User: The target is dynein light chain from Steinernema: MADAHMSIVKSTLTPTQKSFAIQCASESLEMYANNKSQLYKRIAREFNDKFGSGWQCCSDSDVECDEAICLKMDSTNIVIFKRKK

The starting binder is a nanobody, numbered sequentially along its chain: QVQLVESGGGSVQPGESLRLSCQASGRDGIILAMAWYRQAPGKQRELVARIFYLGRIDYGDSAWGRFTISRDNTRNTVYLQMTSLNVEDTAVYYCNGVFFRIDPDVTRQSYWGRGTQVTVSS

Predicted complex (target, then binder):
Amino acid sequence: MADAHMSIVKSTLTPTQKSFAIQCASESLEMYANNKSQLYKRIAREFNDKFGSGWQCCSDSDVECDEAICLKMDSTNIVIFKRKK
Amino acid sequence: QVQLVESGGGSVQPGESLRLSCQASGRDGIILAMAWYRQAPGKQRELVARIFYLGRIDYGDSAWGRFTISRDNTRNTVYLQMTSLNVEDTAVYYCNGVFFRIDPDVTRQSYWGRGTQVTVSS
Repeated sequence: MADAHMSIVKSTLTPTQKSFAIQCASESLEMYANNKSQLYKRIAREFNDKFGSGWQCCSDSDVECDEAICLKMDSTNIVIFKRKK
Repeated sequence: QVQLVESGGGSVQPGESLRLSCQASGRDGIILAMAWYRQAPGKQRELVARIFYLGRIDYGDSAWGRFTISRDNTRNTVYLQMTSLNVEDTAVYYCNGVFFRIDPDVTRQSYWGRGTQVTVSS
């Protein structure tokens, strides 16, 4: 397993959600490091399965939402968020 | 900190089976993955199998078709079921656990057990 640096750029998630985000991002990067579309889809699916519908995942750190976490690993941004209505 | 304790090693004849166990204990960490590695005398330590918290399993070349990793989350225990053992499987088998903390960024921690000897001889 690669020794990757992961930083939490910002987060408004609960501690449980934050921990799951890190687990989910770390495992998904092992699977899909070279396929960003599948990376983000996998992460969103895991979040929706665990915490209910409405979660999305993308690279755009400027999303406006009440609940989000922005993770950065090397050159990859992973933003997990629940969209405002 | 986390302690990892392996058990289940021993001496067996070629063709027999063994089940290794590794129990994690200690201070709270957030688990990412647990794995089995092995090291034969004079050789480099190699991955046998790894299981991630969310369920992905990676097998090393030596395990293909013969070894199965599994996990019991209620006991913080990971297992390695080894079948069709041969003399080339003789090694010390090590449990490895990768955990992380938030402080304030993600800090990754890797822990190793002391190992359990597996000896396959006729």

How does it sit?

Reply: Every structure and binding outcome here comes from computation, not experiment. The binder's CDR1 and CDR2 loops lie along the target helix bearing Ser19 to Met31. Binder Leu54 rests among target Phe20, Cys24, Glu27 and Glu46, while backbone hydrogen bonds reach target Gln23 and Glu27. In CDR3, binder Phe100, Ile102 and Val106 gather around target Ile22, and Val106 pairs its backbone with target Met6 in a strand. This is our first working design.

User: In the first trial, tell me if changing the binder's alanine 33 to isoleucine and aspartate 105 to tyrosine compromises binding.

Reply: Yes, predicted binding is badly compromised, with no reliable pose. Binder Ala33 only grazes the target, whereas Asp105 lies against target Ser7 and hydrogen-bonds to the Ile8 backbone. Either bulkier replacement could be responsible.

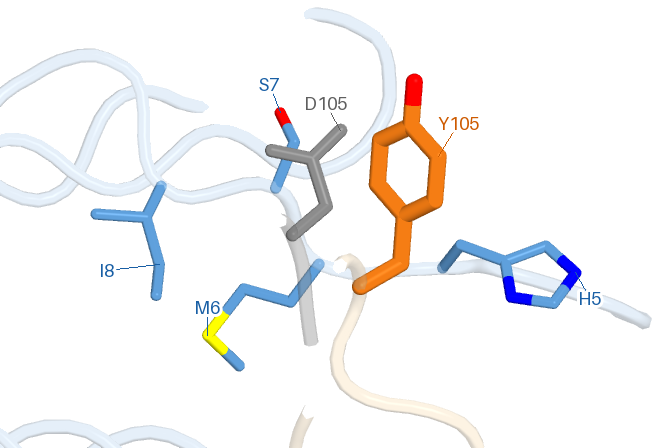
Aspartate 105 to tyrosine near target Ser7 and Ile8, with old side chains gray, new ones orange and target residues blue. The close-ups each come from a single predicted structure, whose polar contacts are dashed; the text counts only contacts that most of the models share.

User: Do leucine 32 to tyrosine and leucine 54 to valine cost us anything?

Reply: No, predicted binding gains, and this becomes the working design. Binder Leu32 only touches target Met1 and Ser26; tyrosine's hydroxyl allows polar contacts, and it hydrogen-bonds to target Glu30 and the Ser26 and Glu27 backbone. Binder Val54 keeps leucine's neighbours and adds target Gln23, though a backbone bond goes. Binder Arg108 also gains a salt bridge to target Glu30. The credit cannot be divided.

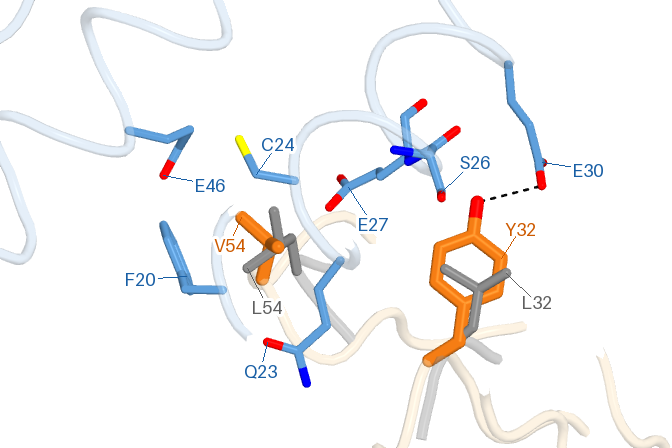
Leucine 32 to tyrosine and leucine 54 to valine, with target Phe20, Ser26, Glu27 and Glu30.

User: Characterise the outcome of valine 54 to isoleucine with phenylalanine 100 to histidine.

Reply: Impaired binding is predicted. Binder Ile54 touches the same residues as valine. His100 still meets target Ile22 and trades packing on Ser26 for a hydrogen bond, so a more polar ring may cover that hydrophobic spot less well.

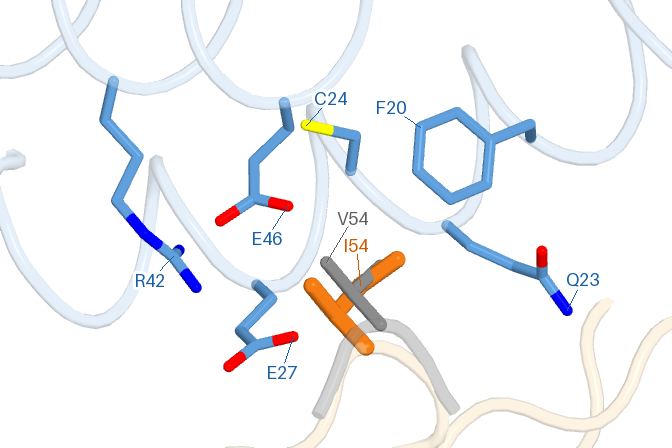
Valine 54 to isoleucine among target Phe20, Cys24, Glu27 and Glu46.

User: Do tyrosine 32 to valine and phenylalanine 100 to valine strengthen binding?

Reply: No, predicted binding gets much weaker, and no dependable pose emerges. These binder rings cover target Ile22, Ser26, Glu27 and Glu30 between them, a span two short valines probably cannot reach.

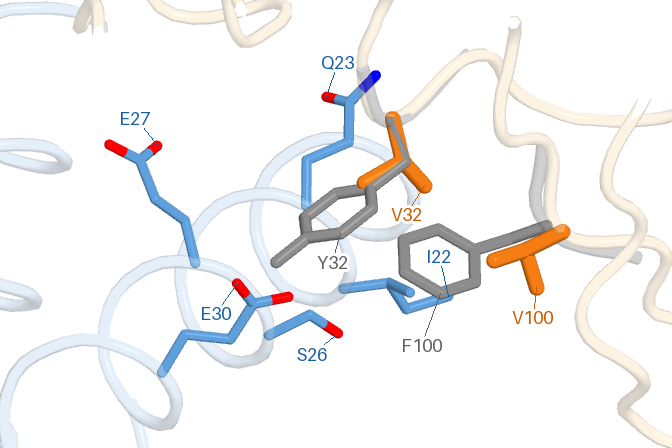
Tyrosine 32 to valine and phenylalanine 100 to valine, overlaid on the earlier pose beside target Ile22, Ser26 and Glu30.

User: Tell me if tyrosine 53 to histidine with arginine 56 to asparagine compromises binding.

Reply: Yes, severely, in the prediction. Binder Tyr53 leans on target Gln23, and Arg56 on Glu27 and Met31. Short, polar asparagine may lose that packing, but without a trustworthy pose the cause stays open.

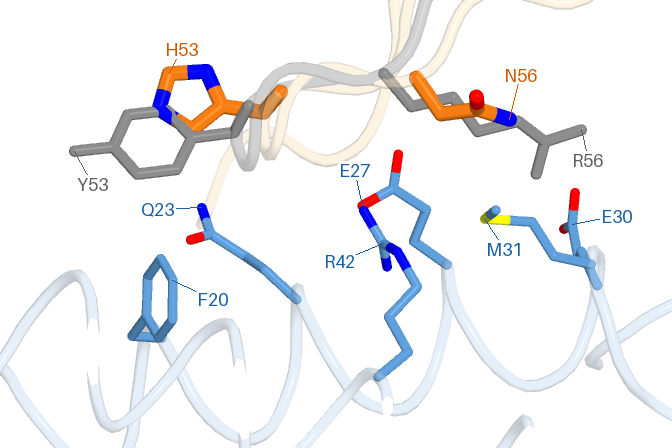
Tyrosine 53 to histidine and arginine 56 to asparagine near target Gln23, Glu27 and Met31.

User: Is there a cost to valine 54 to proline with arginine 56 to lysine?

Reply: Yes, a heavy predicted loss, with no settled pose. Lysine keeps the charge, but proline restricts the backbone and lacks an amide hydrogen, which may disturb the binder loop beside target Glu27.

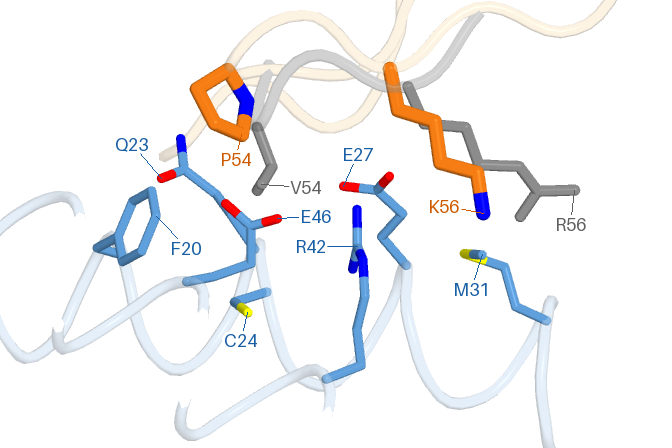
Valine 54 to proline and arginine 56 to lysine, overlaid on the earlier pose by target Phe20, Glu27 and Met31.

User: Characterise tyrosine 32 to asparagine with valine 54 to proline.

Reply: Greatly impaired binding is predicted. Binder Asn32 merely brushes target Ser26, losing tyrosine's hydrogen bonds, and Pro54 no longer reaches target Cys24 or Glu46. A new bond from binder Arg108 to target Ser26 apparently cannot compensate.

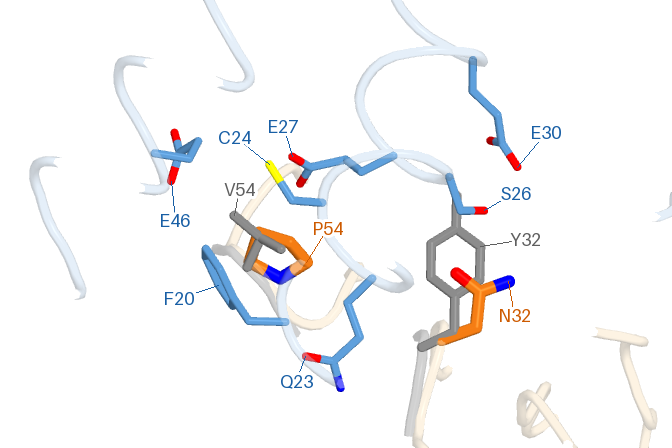
Tyrosine 32 to asparagine and valine 54 to proline, with target Cys24, Ser26, Glu30 and Glu46.

User: Do isoleucine 102 to threonine and valine 106 to threonine strengthen binding?

Reply: No, modelled binding is far weaker and the placement uncertain. Both original binder residues press on target Ile8 and Ile22, and Val106 also on Met6. Threonine is similarly branched, but its hydroxyl probably suits this oily patch poorly.

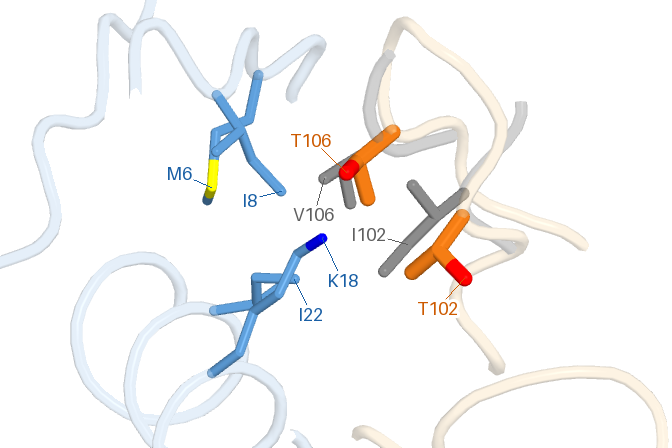
Isoleucine 102 to threonine and valine 106 to threonine near target Met6, Ile8 and Ile22.

User: Tell me if tyrosine 53 to arginine with arginine 108 to lysine compromises binding.

Reply: Yes, predicted binding falls sharply, leaving no credible pose. The binder gives up a ring against target Gln23 and alters its salt-bridge partner for Glu30. Lysine could still form that bridge, so the contacts leave this unexplained.

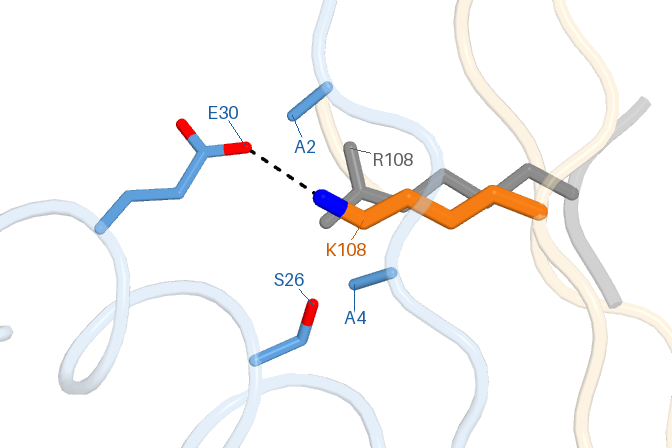
Arginine 108 to lysine near target Ala4, Ser26 and Glu30.

User: Do valine 106 to leucine and arginine 108 to leucine cost us anything?

Reply: Yes, much of the predicted binding is lost, along with any reliable pose. Binder Leu108 cannot form a salt bridge with target Glu30, and Leu106, though hydrophobic, may crowd the backbone pairing with target Met6.

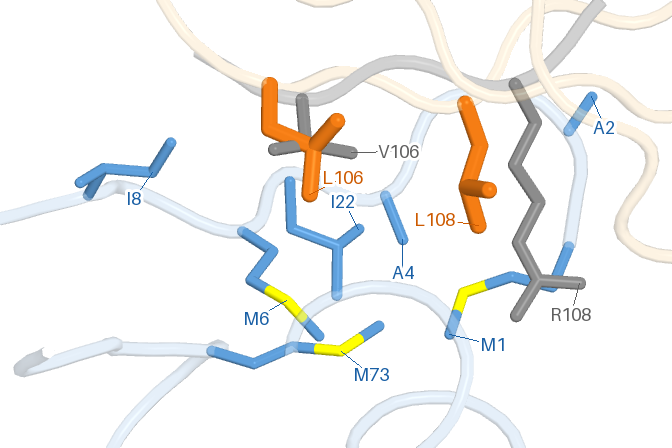
Valine 106 to leucine and arginine 108 to leucine near target Met6, Ile8 and Ile22.

User: Characterise phenylalanine 52 to histidine with valine 54 to arginine.

Reply: Essentially unchanged binding is predicted, so the working design stays. Binder His52 keeps the contact with target Glu27. Arg54 retains target Phe20 and exchanges its other packing for a salt bridge to Glu46, while binder Tyr53 picks up target Cys24 and Glu27. These changes may offset each other.

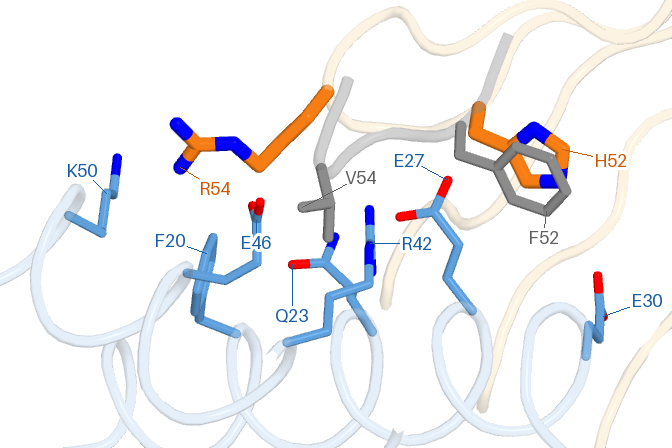
Phenylalanine 52 to histidine and valine 54 to arginine, with target Phe20, Glu27 and Glu46.

User: Do phenylalanine 52 to arginine and aspartate 105 to arginine strengthen binding?

Reply: No, it is predicted to be much weaker. Binder Arg52 adds a salt bridge to target Glu30, but Arg105 only skims target Ser7, where aspartate packs, and binder Tyr32 loses its bond to target Ser26. A new charge pair evidently guarantees little.

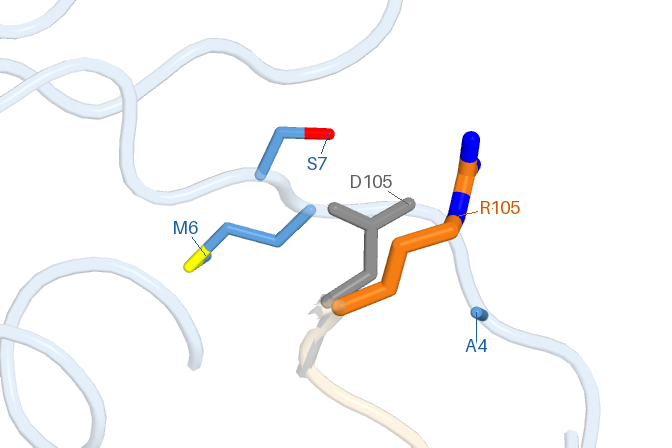
Aspartate 105 to arginine beside target Met6 and Ser7.

User: Tell me if isoleucine 30 to valine with arginine 56 to tyrosine compromises binding.

Reply: It doesn't; predicted binding strengthens, and both replacements enter the working design. Binder Tyr56 extends arginine's packing on target Glu27 and Met31 to Glu30, and binder residues 54 to 56 now make backbone hydrogen bonds to target Glu27. That closer fit plausibly outweighs the losses, including binder Val30 leaving target Ser19 and Val106 unpairing from target Met6.

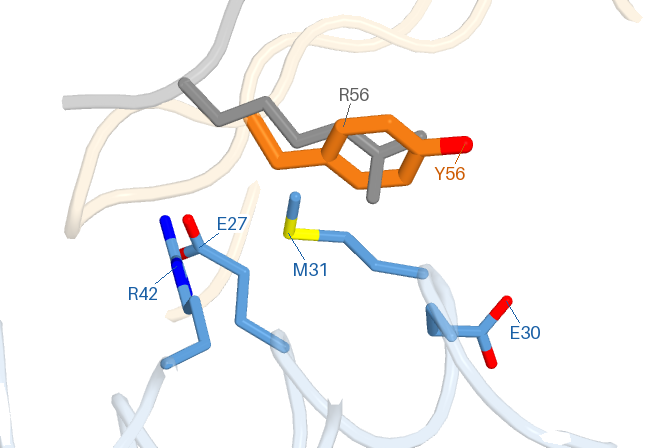
Arginine 56 to tyrosine against target Glu27, Glu30 and Met31.

User: Is there any cost to valine 30 to leucine with tyrosine 53 to alanine?

Reply: No, predicted binding gains, giving a new working design. Longer than valine, binder Leu30 reaches target Ser19 and Ile22 as well as Gln23. Ala53 gives up target Phe20 but keeps Gln23 and bonds to Glu27 through its backbone, perhaps because the loop can sit closer. Binder Tyr32 regains its bond to target Glu30, and Val106 its pairing with target Met6.

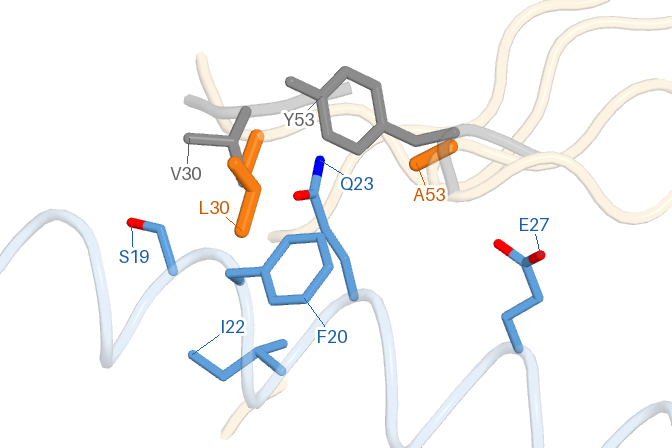
Valine 30 to leucine and tyrosine 53 to alanine, with target Ser19, Ile22, Gln23 and Glu27.

User: Characterise tyrosine 32 to phenylalanine with aspartate 105 to glutamate.

Reply: Predicted binding is about unchanged, and neither replacement is kept. Binder Phe32 packs on target Glu30 instead of hydrogen-bonding, suggesting the ring matters more than the hydroxyl. Binder Glu105 shifts a hydrogen bond from target His5 to Ser7, and Arg108 recovers its salt bridge to target Glu30.

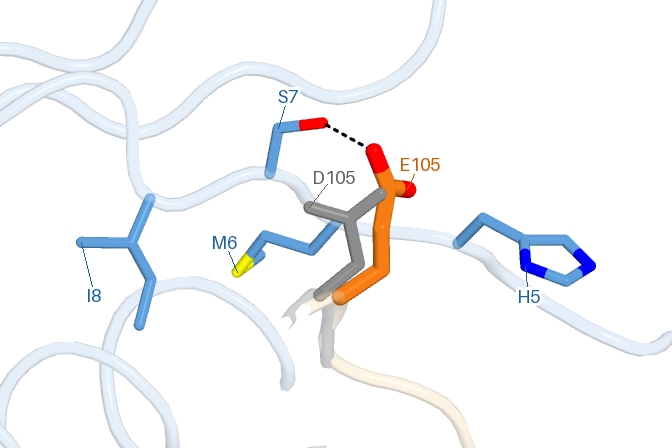
Aspartate 105 to glutamate beside target His5 and Ser7.

User: Do leucine 30 to asparagine and glycine 55 to tyrosine strengthen binding?

Reply: No, predicted binding weakens greatly. Binder Tyr55 reaches target Arg42 and hydrogen-bonds to Glu46, but polar Asn30 hardly meets the helix that leucine covers. Binder Tyr32 and Ala53 also lose their bonds to target Glu30 and Glu27.

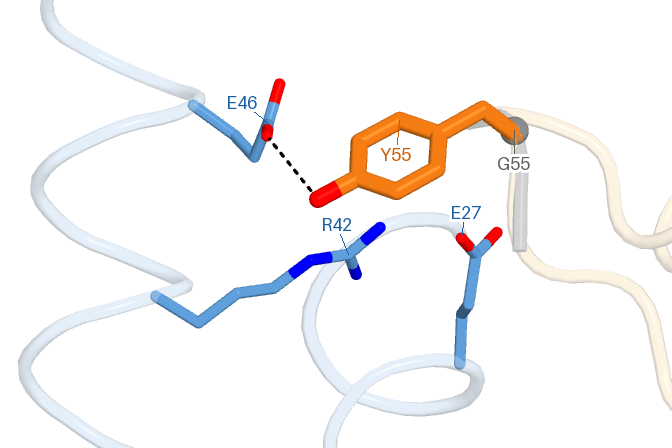
Glycine 55 to tyrosine near target Glu27, Arg42 and Glu46.

User: Tell me if leucine 30 to lysine with phenylalanine 52 to tyrosine compromises binding.

Reply: Yes, predicted binding drops steeply, and the pose changes. Binder Lys30 abandons target Ile22 and its neighbours for a salt bridge with Glu30, while Tyr52 moves from target Glu27 and Glu30 to Ser19 and Ile22. The new charge may favor this poorer arrangement.

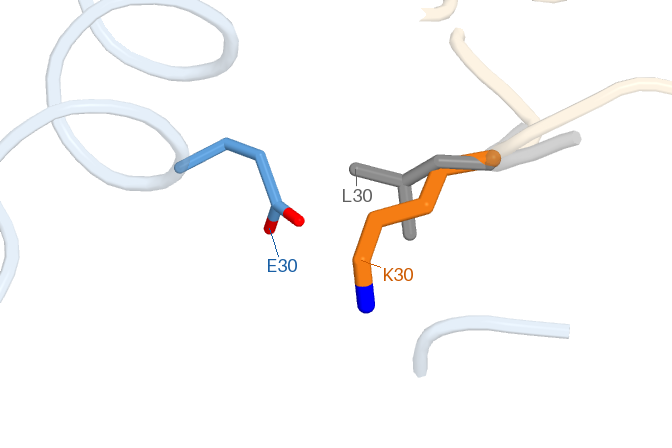
Leucine 30 to lysine by target Glu30, with the old binder overlaid on the new pose.

User: Do isoleucine 31 to tyrosine and phenylalanine 100 to glutamine cost us anything?

Reply: Yes, the predicted loss is large, with no convincing pose. Binder Ile31 bonds to target Gln23 through its backbone, which tyrosine could also do. Removing binder Phe100's ring from target Ile22, Gln23 and Ser26 is a plausible cause, though untested alone.

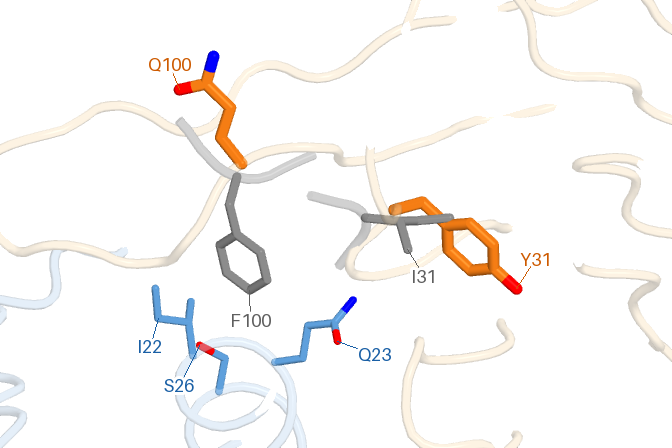
Isoleucine 31 to tyrosine and phenylalanine 100 to glutamine, overlaid on the earlier pose by target Ile22, Gln23 and Ser26.

User: Which design is best overall?

Reply: The working design with Leu30, Tyr32, Ala53, Val54 and Tyr56, which has a confidently modelled interface and far better predicted binding than the start: QVQLVESGGGSVQPGESLRLSCQASGRDGLIYAMAWYRQAPGKQRELVARIFAVGYIDYGDSAWGRFTISRDNTRNTVYLQMTSLNVEDTAVYYCNGVFFRIDPDVTRQSYWGRGTQVTVSS

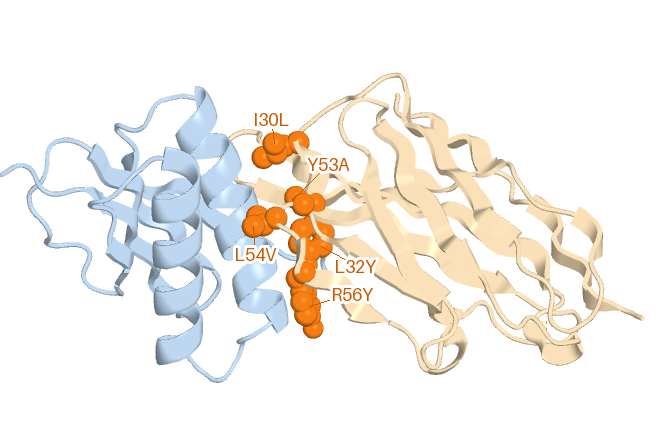
The final complex, with the target pale blue, the binder pale orange and side chains differing from the start as orange spheres.

User: What does this target want from a binder?

Reply: The predictions favor hydrophobic cover around target Ile22, from binder Leu30, Phe100, Ile102 and Val106, with Val106 also pairing with the target's Met6 strand. They favor a CDR2 that offers its backbone to target Glu27, with small Ala53 and Gly55, and Val54 against target Phe20 and Cys24. Aromatic rings suit binder positions 32 and 56, over target Ser26, Glu30 and Met31, and an acidic side chain suits binder 105, beside target Ser7.

Since replacements come in pairs, individual preferences are inferences. The predictions disfavor polar side chains at binder 30, 100, 102 and 106, proline at 54, short side chains at 32, and salt bridges gained at the expense of packing.